# Editing a nanobody against a Monosporascus Ecp2 effector domain protein

The target is an Ecp2 effector protein domain-containing protein from Monosporascus.

Target sequence: MQFSTLLATVMAVAAGANAVAVGTRQEALATLQAYNFSTCDVDAVLTVDITDFDCHDFEQSYGNAQAALANPEANCMLTLYSERGCNGEIYWAKPGTCPANIDGIARWSYALTCAE

Starting nanobody, numbered sequentially like the target: QVQLVETGGGLVQPGGSLRLSCTASGFNVEDSYMNWVRQAPGKGLEWLSSITATGGRTLYADSVKGRFTISRDNAKNTLYLQMNSLQPDDTAVYFCAKFPQGYDDSGRAYWGQGTQVTVSS

The two are predicted to dock like this:
Amino acid sequence: MQFSTLLATVMAVAAGANAVAVGTRQEALATLQAYNFSTCDVDAVLTVDITDFDCHDFEQSYGNAQAALANPEANCMLTLYSERGCNGEIYWAKPGTCPANIDGIARWSYALTCAE
Amino acid sequence: QVQLVETGGGLVQPGGSLRLSCTASGFNVEDSYMNWVRQAPGKGLEWLSSITATGGRTLYADSVKGRFTISRDNAKNTLYLQMNSLQPDDTAVYFCAKFPQGYDDSGRAYWGQGTQVTVSS
């Protein structure tokens, strides 16, 4: 069952983010929320859908991030990287929770990884 | 074709040690960001340790720091996890995994089938 959110409505975007606008046919695997500081105590400043398992760069650095899986039973982990291109220091975040022991290192990229 | 095969699991008493191996084919472990991850019964995945491609830097979760040691043998294309001072809470299926690094279009991370470690007391 599709819901038509989706369709033309998402096209409130004047920017050329056409991939986002047409993503309505492919369900997101997770929703990522990113935060300026090393906690999740304030509202997220970025919310994006994760639709694949590739490396993705943030447009700026963030202090922390968490992901909510579309399927909570999936065996997945969110990896946060300190450099673009999924390089540098890593932190593994269990989906559905805010990383509690993140070290304050700026995060520049992420990837969702799922077993199976 | 990429494959990862874990071996070395088994039954061990509390305080005991095991060394897990993960033999890779289809890529070189020395060029990859390699990881150990476990899944305890009825629980989600828990990252344990990583070894980076460049410089061979090692990283550990607080829960295993000081007890577990990740290493690799590039000539054998094999990743290792030396596990010491094992406790019942270490009971899990242990996986090795290659995670995305760079902008490679190779797709998902690669996971082995896992090896069971049981710490019984």

All structures and outcomes here are computed predictions, untested by experiment.

## Round 1: G107→R + A109→L

If you make G107→R + A109→L in the binder's CDR3 loop, predicted binding goes down. Originally, G107 grazes target F53 and D54, while A109 rests against target T113. Both replacements are bulkier, so crowding is plausible, but the variant cannot be placed reliably on the target. The starting design stays.

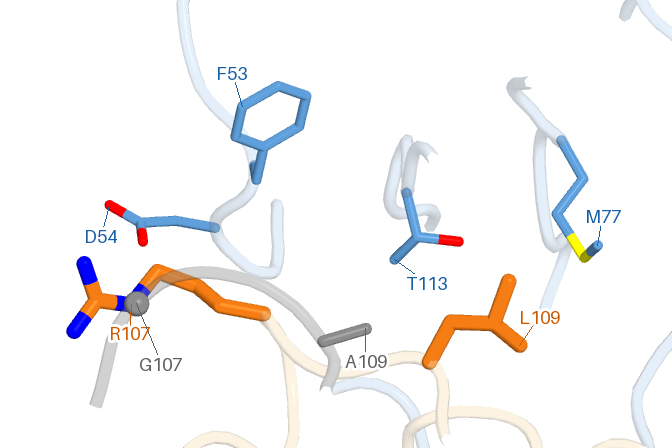
A109→L and G107→R near target F53, D54, M77 and T113, with old side chains gray, new ones orange and target residues blue. The close-ups each come from a single predicted structure, whose polar contacts are dashed; the description keeps to bonds found in a majority of the models.

## Round 2: L59→V + Q101→Y + G107→H

With L59→V + Q101→Y + G107→H, the binder is predicted to bind more loosely. Binder L59 had touched target I90, and binder Q101 had hydrogen-bonded to target N87. Valine has less reach, tyrosine replaces an amide with a large ring, and histidine again adds bulk at 107. The new contacts are uncertain, and all three edits are dropped.

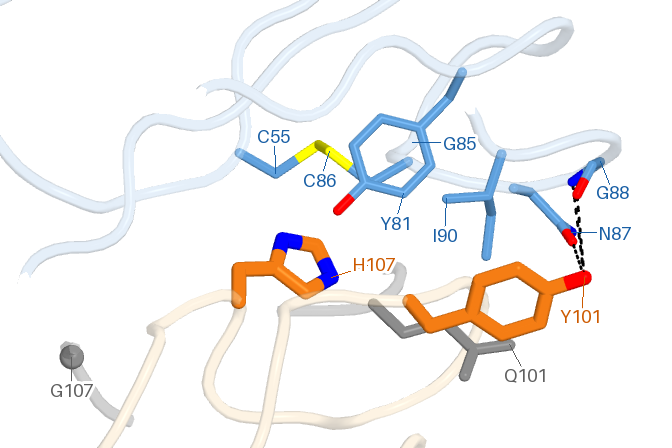
Q101→Y and G107→H with target C55, Y81, N87 and I90.

## Round 3: G107→F + R108→I

Carrying G107→F + R108→I, the binder is expected to attach less firmly. Both original residues only brush the target around F53, and no dependable complex emerges for the variant, which is discarded. Every replacement of G107 has accompanied a loss, hinting that its smallness or flexibility matters, though it never changes alone.

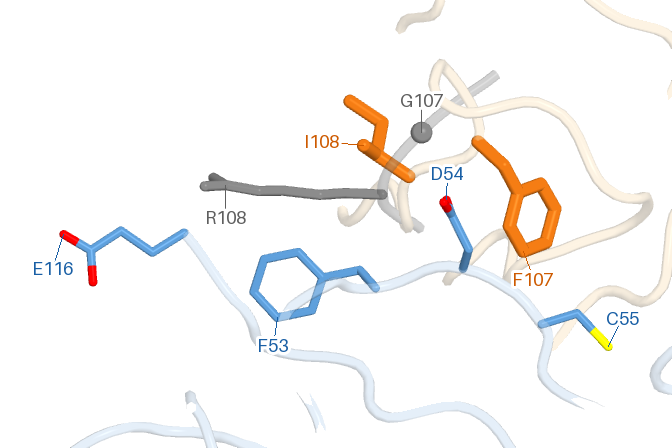
G107→F and R108→I laid onto the earlier design's pose, with target F53, D54, C55 and E116.

## Round 4: R57→N + Y103→Q

Per the model, R57→N + Y103→Q probably impairs recognition of the target. Binder R57 had formed a salt bridge with target E89, which neutral asparagine cannot do. Binder Y103 had lain against target D57 and G85, hydrogen-bonding to the aspartate and the glycine's backbone. Where the replacements sit is unresolved, and the starting design remains.

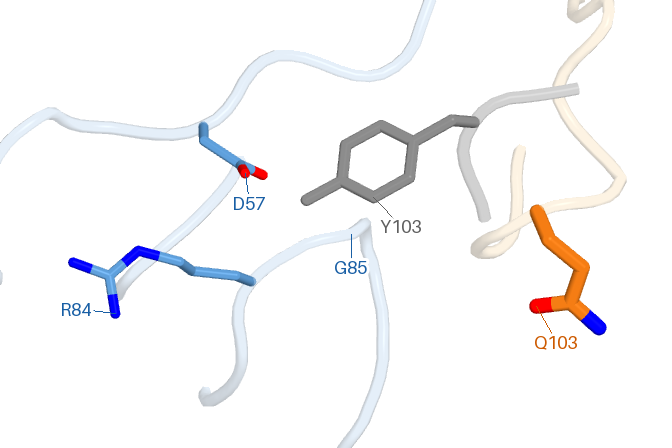
Y103→Q with target D57, R84 and G85.

## Round 5: G55→D + F99→A

The G55→D + F99→A variant is predicted to bind about equally. Binder position 55, in CDR2, makes no lasting contact either way. In CDR3, F99 presses against target W92 and T113, whereas alanine scarcely reaches W92; binder L45 also loses target M77. The phenyl ring seems dispensable, but without a gain neither edit is kept.

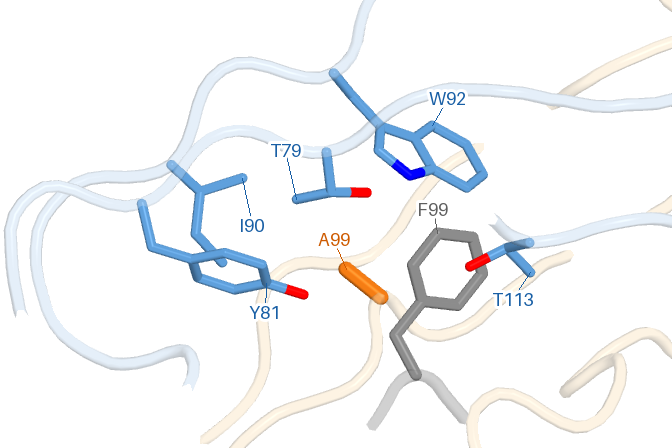
F99→A with target T79, Y81, I90, W92 and T113.

## Round 6: N28→I + T52→R

For N28→I + T52→R, predicted affinity is higher than for the best design so far. Neither binder position, in CDR1 and CDR2 respectively, steadily touches the target before or after, and binder F99 loses its contact with target T113. The contacts do not explain this gain. Both edits carry forward.

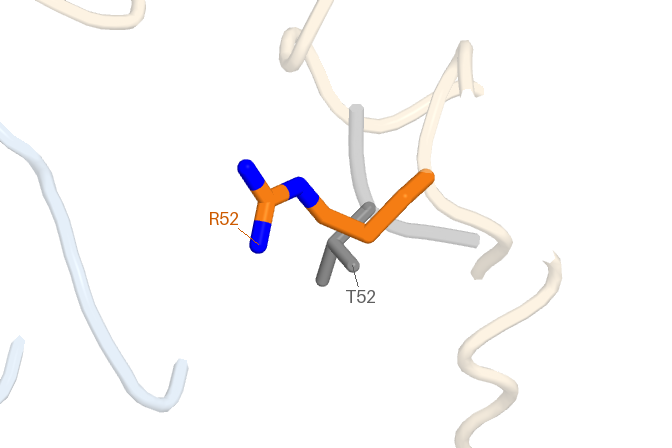
T52→R, with no target residue close enough to draw.

## Round 7: L59→Y + Y103→Q

If you make L59→Y + Y103→Q, modelled binding goes down. Binder residue 59 trades hydrophobic target I90 for contact with E89. Glutamine at 103 keeps a hydrogen bond to target D57 but loses the ring's packing and the bond to G85, suggesting that bonding to D57 is not enough. Binder F99 also loses target T79. Neither edit is kept.

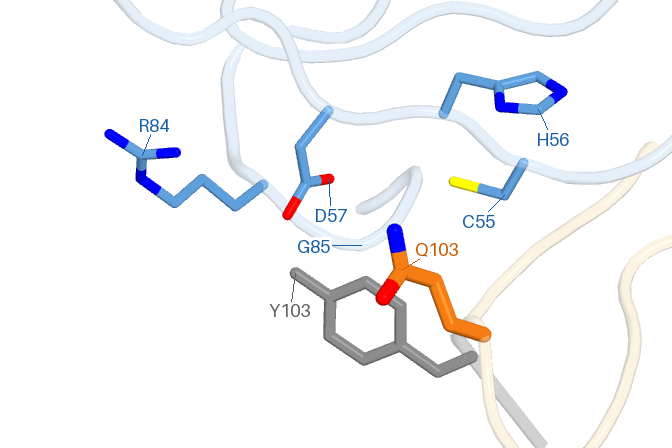
Y103→Q with target C55, H56, D57, R84 and G85.

## Round 8: Y33→R + Y103→L

Once Y33→R + Y103→L is in place, the binder is predicted to bind far more loosely. Arginine puts a charge where Y33, in CDR1, had met nonpolar target I90. Leucine's side chain cannot supply Y103's hydrogen bonds. Either could hurt, but the variant's placement is unreliable, and it is set aside.

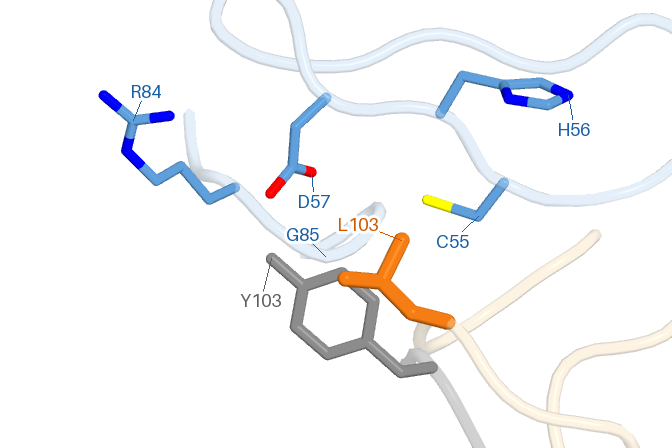
Y103→L with target C55, H56, D57, R84 and G85.

## Round 9: Y103→H + A109→S

Carrying Y103→H + A109→S, the binder is expected to attach about as firmly. Histidine still hydrogen-bonds to target D57 and touches G85, and now also bonds to the backbone of C55. A polar ring may therefore stand in for tyrosine. Serine replaces alanine's packing against target T113 with a hydrogen bond, and binder F99 regains T113. The best design so far is unchanged.

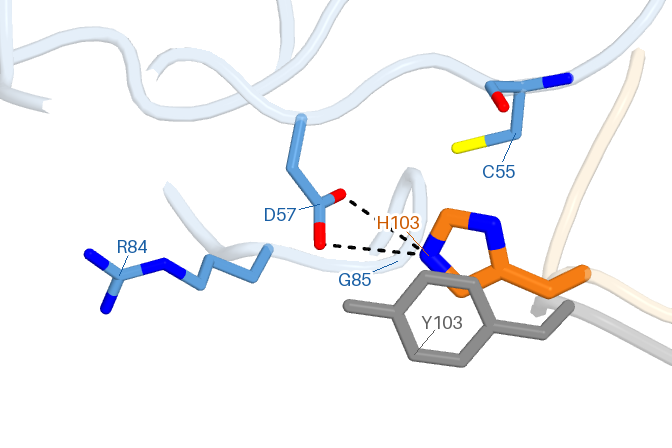
Y103→H with target C55, D57, R84 and G85.

## Round 10: Y103→R + R108→Y

Per the model, Y103→R + R108→Y probably impairs recognition severely. Arginine might look like a natural partner for target D57, yet no credible complex results. Since binder R108 only skimmed target F53, losing Y103's ring and hydroxyl is the likelier cause. Both edits are dropped.

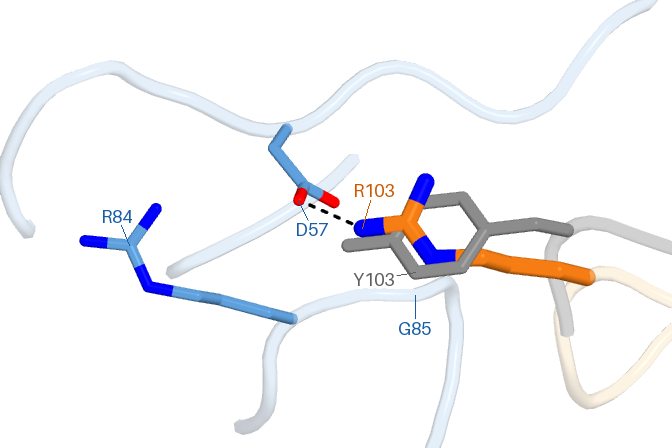
Y103→R with target D57, R84 and G85.

## Round 11: Q101→T + G102→Y

The Q101→T + G102→Y variant is predicted to bind far worse. The original residues hold a target loop, Q101 bonding to N87 and G102 pairing backbone to backbone with G85. Threonine may be too short, or tyrosine too bulky for so close an approach, but the new geometry is uncertain. The variant is discarded.

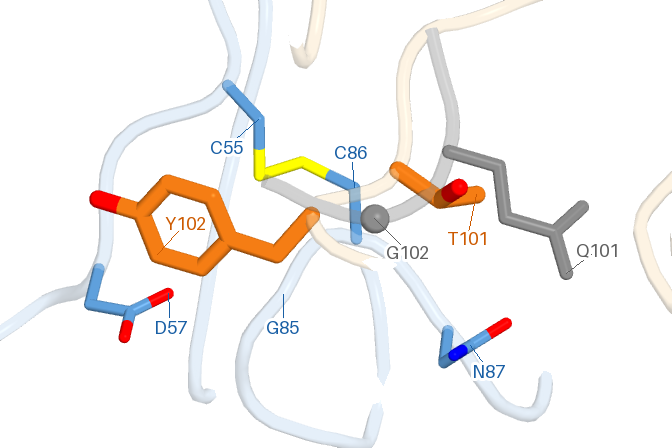
G102→Y and Q101→T with target G85, C86 and N87.

## Round 12: S50→N + P100→E + S106→K

For S50→N + P100→E + S106→K, computed affinity is much lower. Binder S50 hardly touched target I90, and S106 had no stable partner. Binder P100, however, nestled against target A111 and T113 while its backbone bonded to Y81. Swapping rigid proline for flexible, charged glutamate is the main suspect, though no trustworthy pose confirms it. None of the edits is kept.

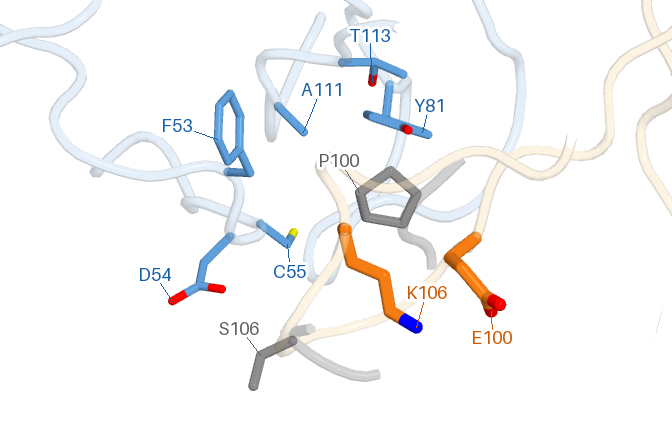
P100→E and S106→K with target F53, Y81, A111 and T113.

## Round 13: R57→K + F99→L

If you make R57→K + F99→L, predicted binding goes up. In the best design so far, binder R57 no longer has a steady contact, and lysine restores the salt bridge to target E89. Binder F99 had come to lie against target M77 and T79; leucine touches T79 and I90, perhaps fitting these strands better with its branched shape. Binder V37 loses target M77. Either edit could drive the gain, and both carry forward.

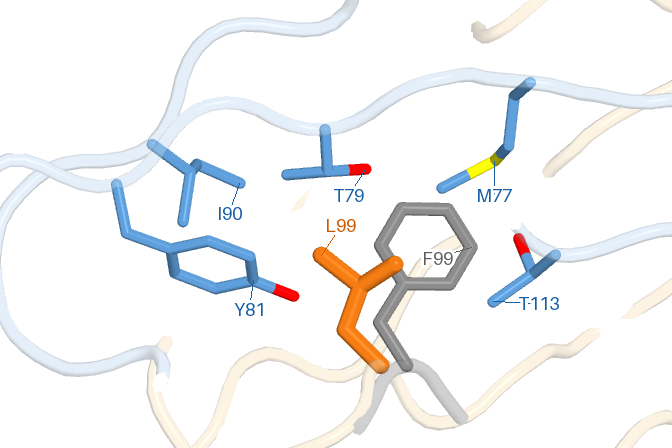
F99→L with target M77, T79, Y81, I90 and T113.

## Round 14: K57→R + G102→S

With K57→R + G102→S, the modelled binder holds the target more loosely. Arginine keeps the salt bridge to target E89 and also leans against it, while serine keeps the backbone bond to target G85. The contacts leave the loss unexplained, though glycine may adopt this loop shape more easily. The binder retains K57 and G102.

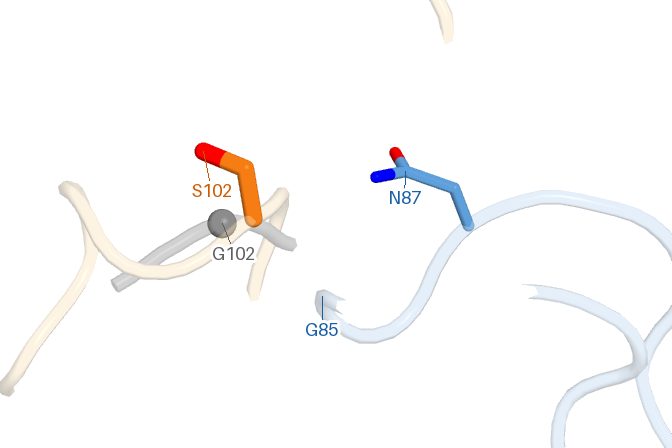
G102→S with target G85 and N87.

## Round 15: L99→M + A109→H

Carrying L99→M + A109→H, the binder is expected to attach less firmly. Methionine touches target T79 and I90, as leucine did. Histidine extends beyond target T113 to F53 and C114, bonding to the latter's backbone. Binder G102 and S106 also gain bonds to target C86 and C55, respectively. Added contacts thus guarantee nothing, perhaps because accommodating histidine has a cost. Both edits are dropped.

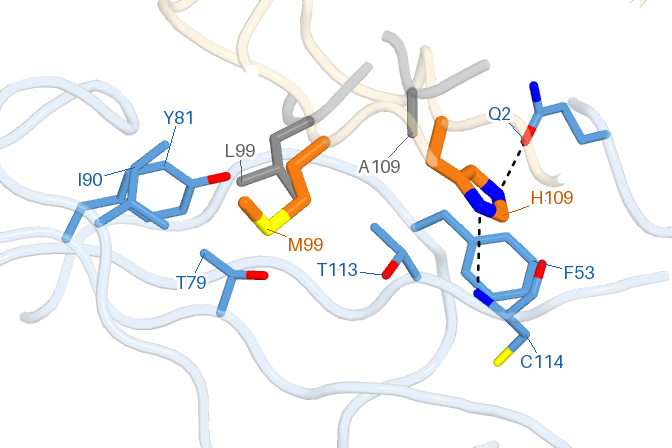
L99→M and A109→H with target F53, T79, I90, T113 and C114.

## Round 16: Y33→V + L99→H + Y103→R

Per the model, Y33→V + L99→H + Y103→R probably weakens recognition greatly. Binder Y33 and L99 had both covered target I90; valine offers less surface and histidine is more polar. Arginine at 103 again accompanies a large loss. The variant has no reliable placement to separate these effects, and it is set aside.

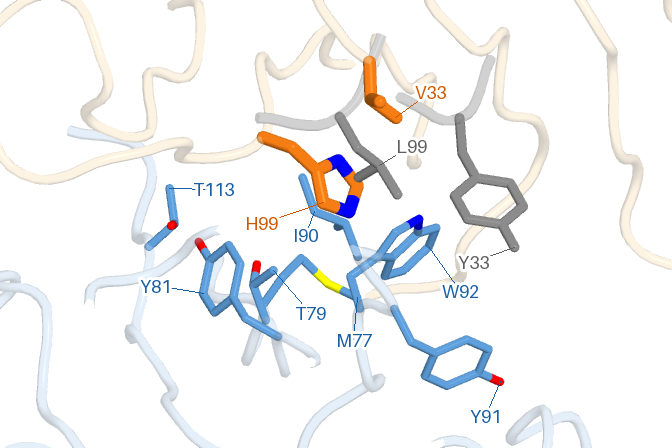
L99→H and Y33→V with target T79, I90 and W92.

## Round 17: R52→S + Y103→F

The R52→S + Y103→F variant is predicted to bind far worse. Phenylalanine lies against target C55, D57 and G85, but the hydrogen bonds to D57 and G85 vanish. That points to tyrosine's hydroxyl. Still, binder R52 arrived with an earlier gain, so its removal may matter even though neither residue there holds the target. The binder retains R52 and Y103.

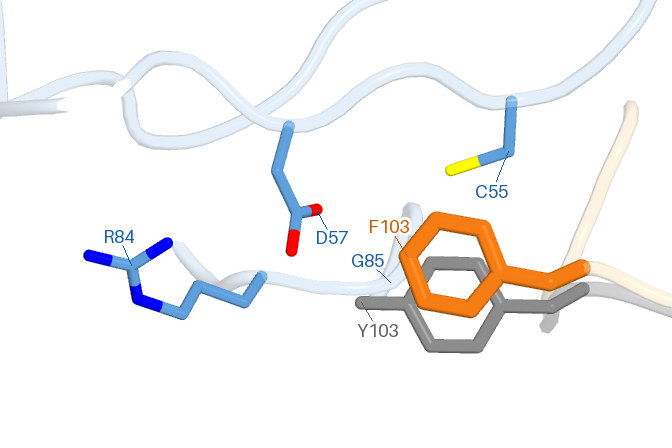
Y103→F with target C55, D57, R84 and G85.

## Round 18: Y33→W + Q101→N + A109→G

For Y33→W + Q101→N + A109→G, predicted affinity is higher. Tryptophan keeps the contact with target I90 and adds a hydrogen bond to the backbone of G88, which binder Y33 had made in the starting design. Asparagine keeps the bond to target N87 and gains one to the backbone of C86, so the shorter amide may suit this loop. Glycine gives up target T113. No edit can be credited alone, and all three are kept.

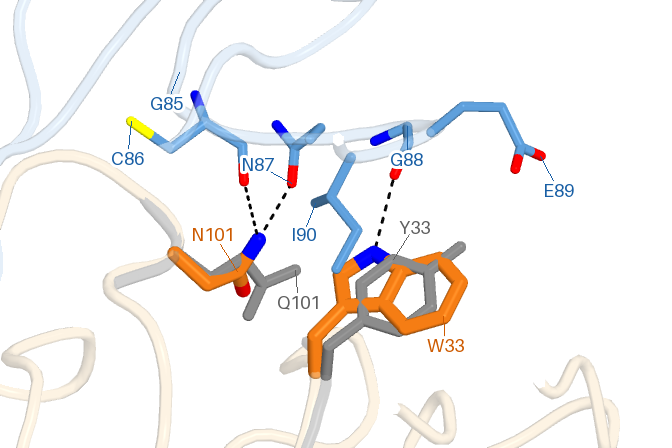
Q101→N and Y33→W with target C86, N87, G88 and I90.

## What this target wants from a binder

The best design overall carries N28→I + Y33→W + T52→R + R57→K + F99→L + Q101→N + A109→G. It is predicted to bind far better than the start, with moderate confidence in its interface.

Final sequence: QVQLVETGGGLVQPGGSLRLSCTASGFIVEDSWMNWVRQAPGKGLEWLSSIRATGGKTLYADSVKGRFTISRDNAKNTLYLQMNSLQPDDTAVYFCAKLPNGYDDSGRGYWGQGTQVTVSS

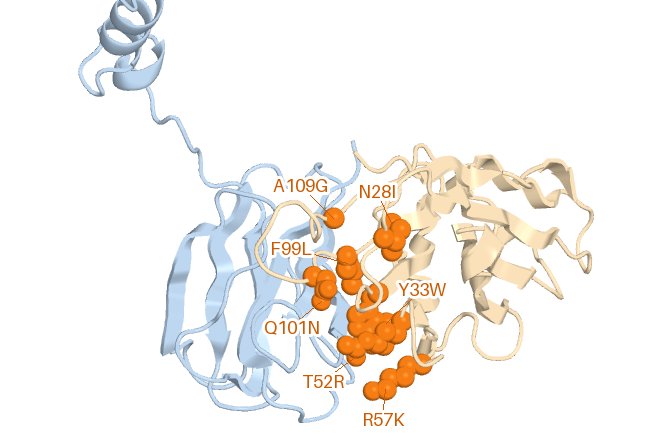
The final complex, with the target pale blue, the binder pale orange and side chains that differ from the start as orange spheres.

The predictions favor a CDR3 that follows the target's G85–N87 loop, with an amide at binder 101, glycine at 102 and a hydrogen-bonding ring at 103 facing target D57. Tyrosine serves there, and histidine appears tolerated. Binder P100 anchors this stretch at target Y81, A111 and T113.

Over the target's strands, they favor an aromatic residue at binder 33 and leucines at 59 and 99 around target I90, with lysine at 57 pairing with nearby E89. The unedited framework contributes too: V37 and W47 join CDR1's N35 against target W92, Q39 and L45 meet target N75–M77, and W111 meets target T113–A115. Binder I28 and R52 accompany a gain without evident contacts.

Because edits always came in groups, the cautions are inferences. The predictions argue against bulk at binder 102, 107 and 109, charge at 33 or 100, and any residue at 103 that lacks either the ring or its hydrogen bonding.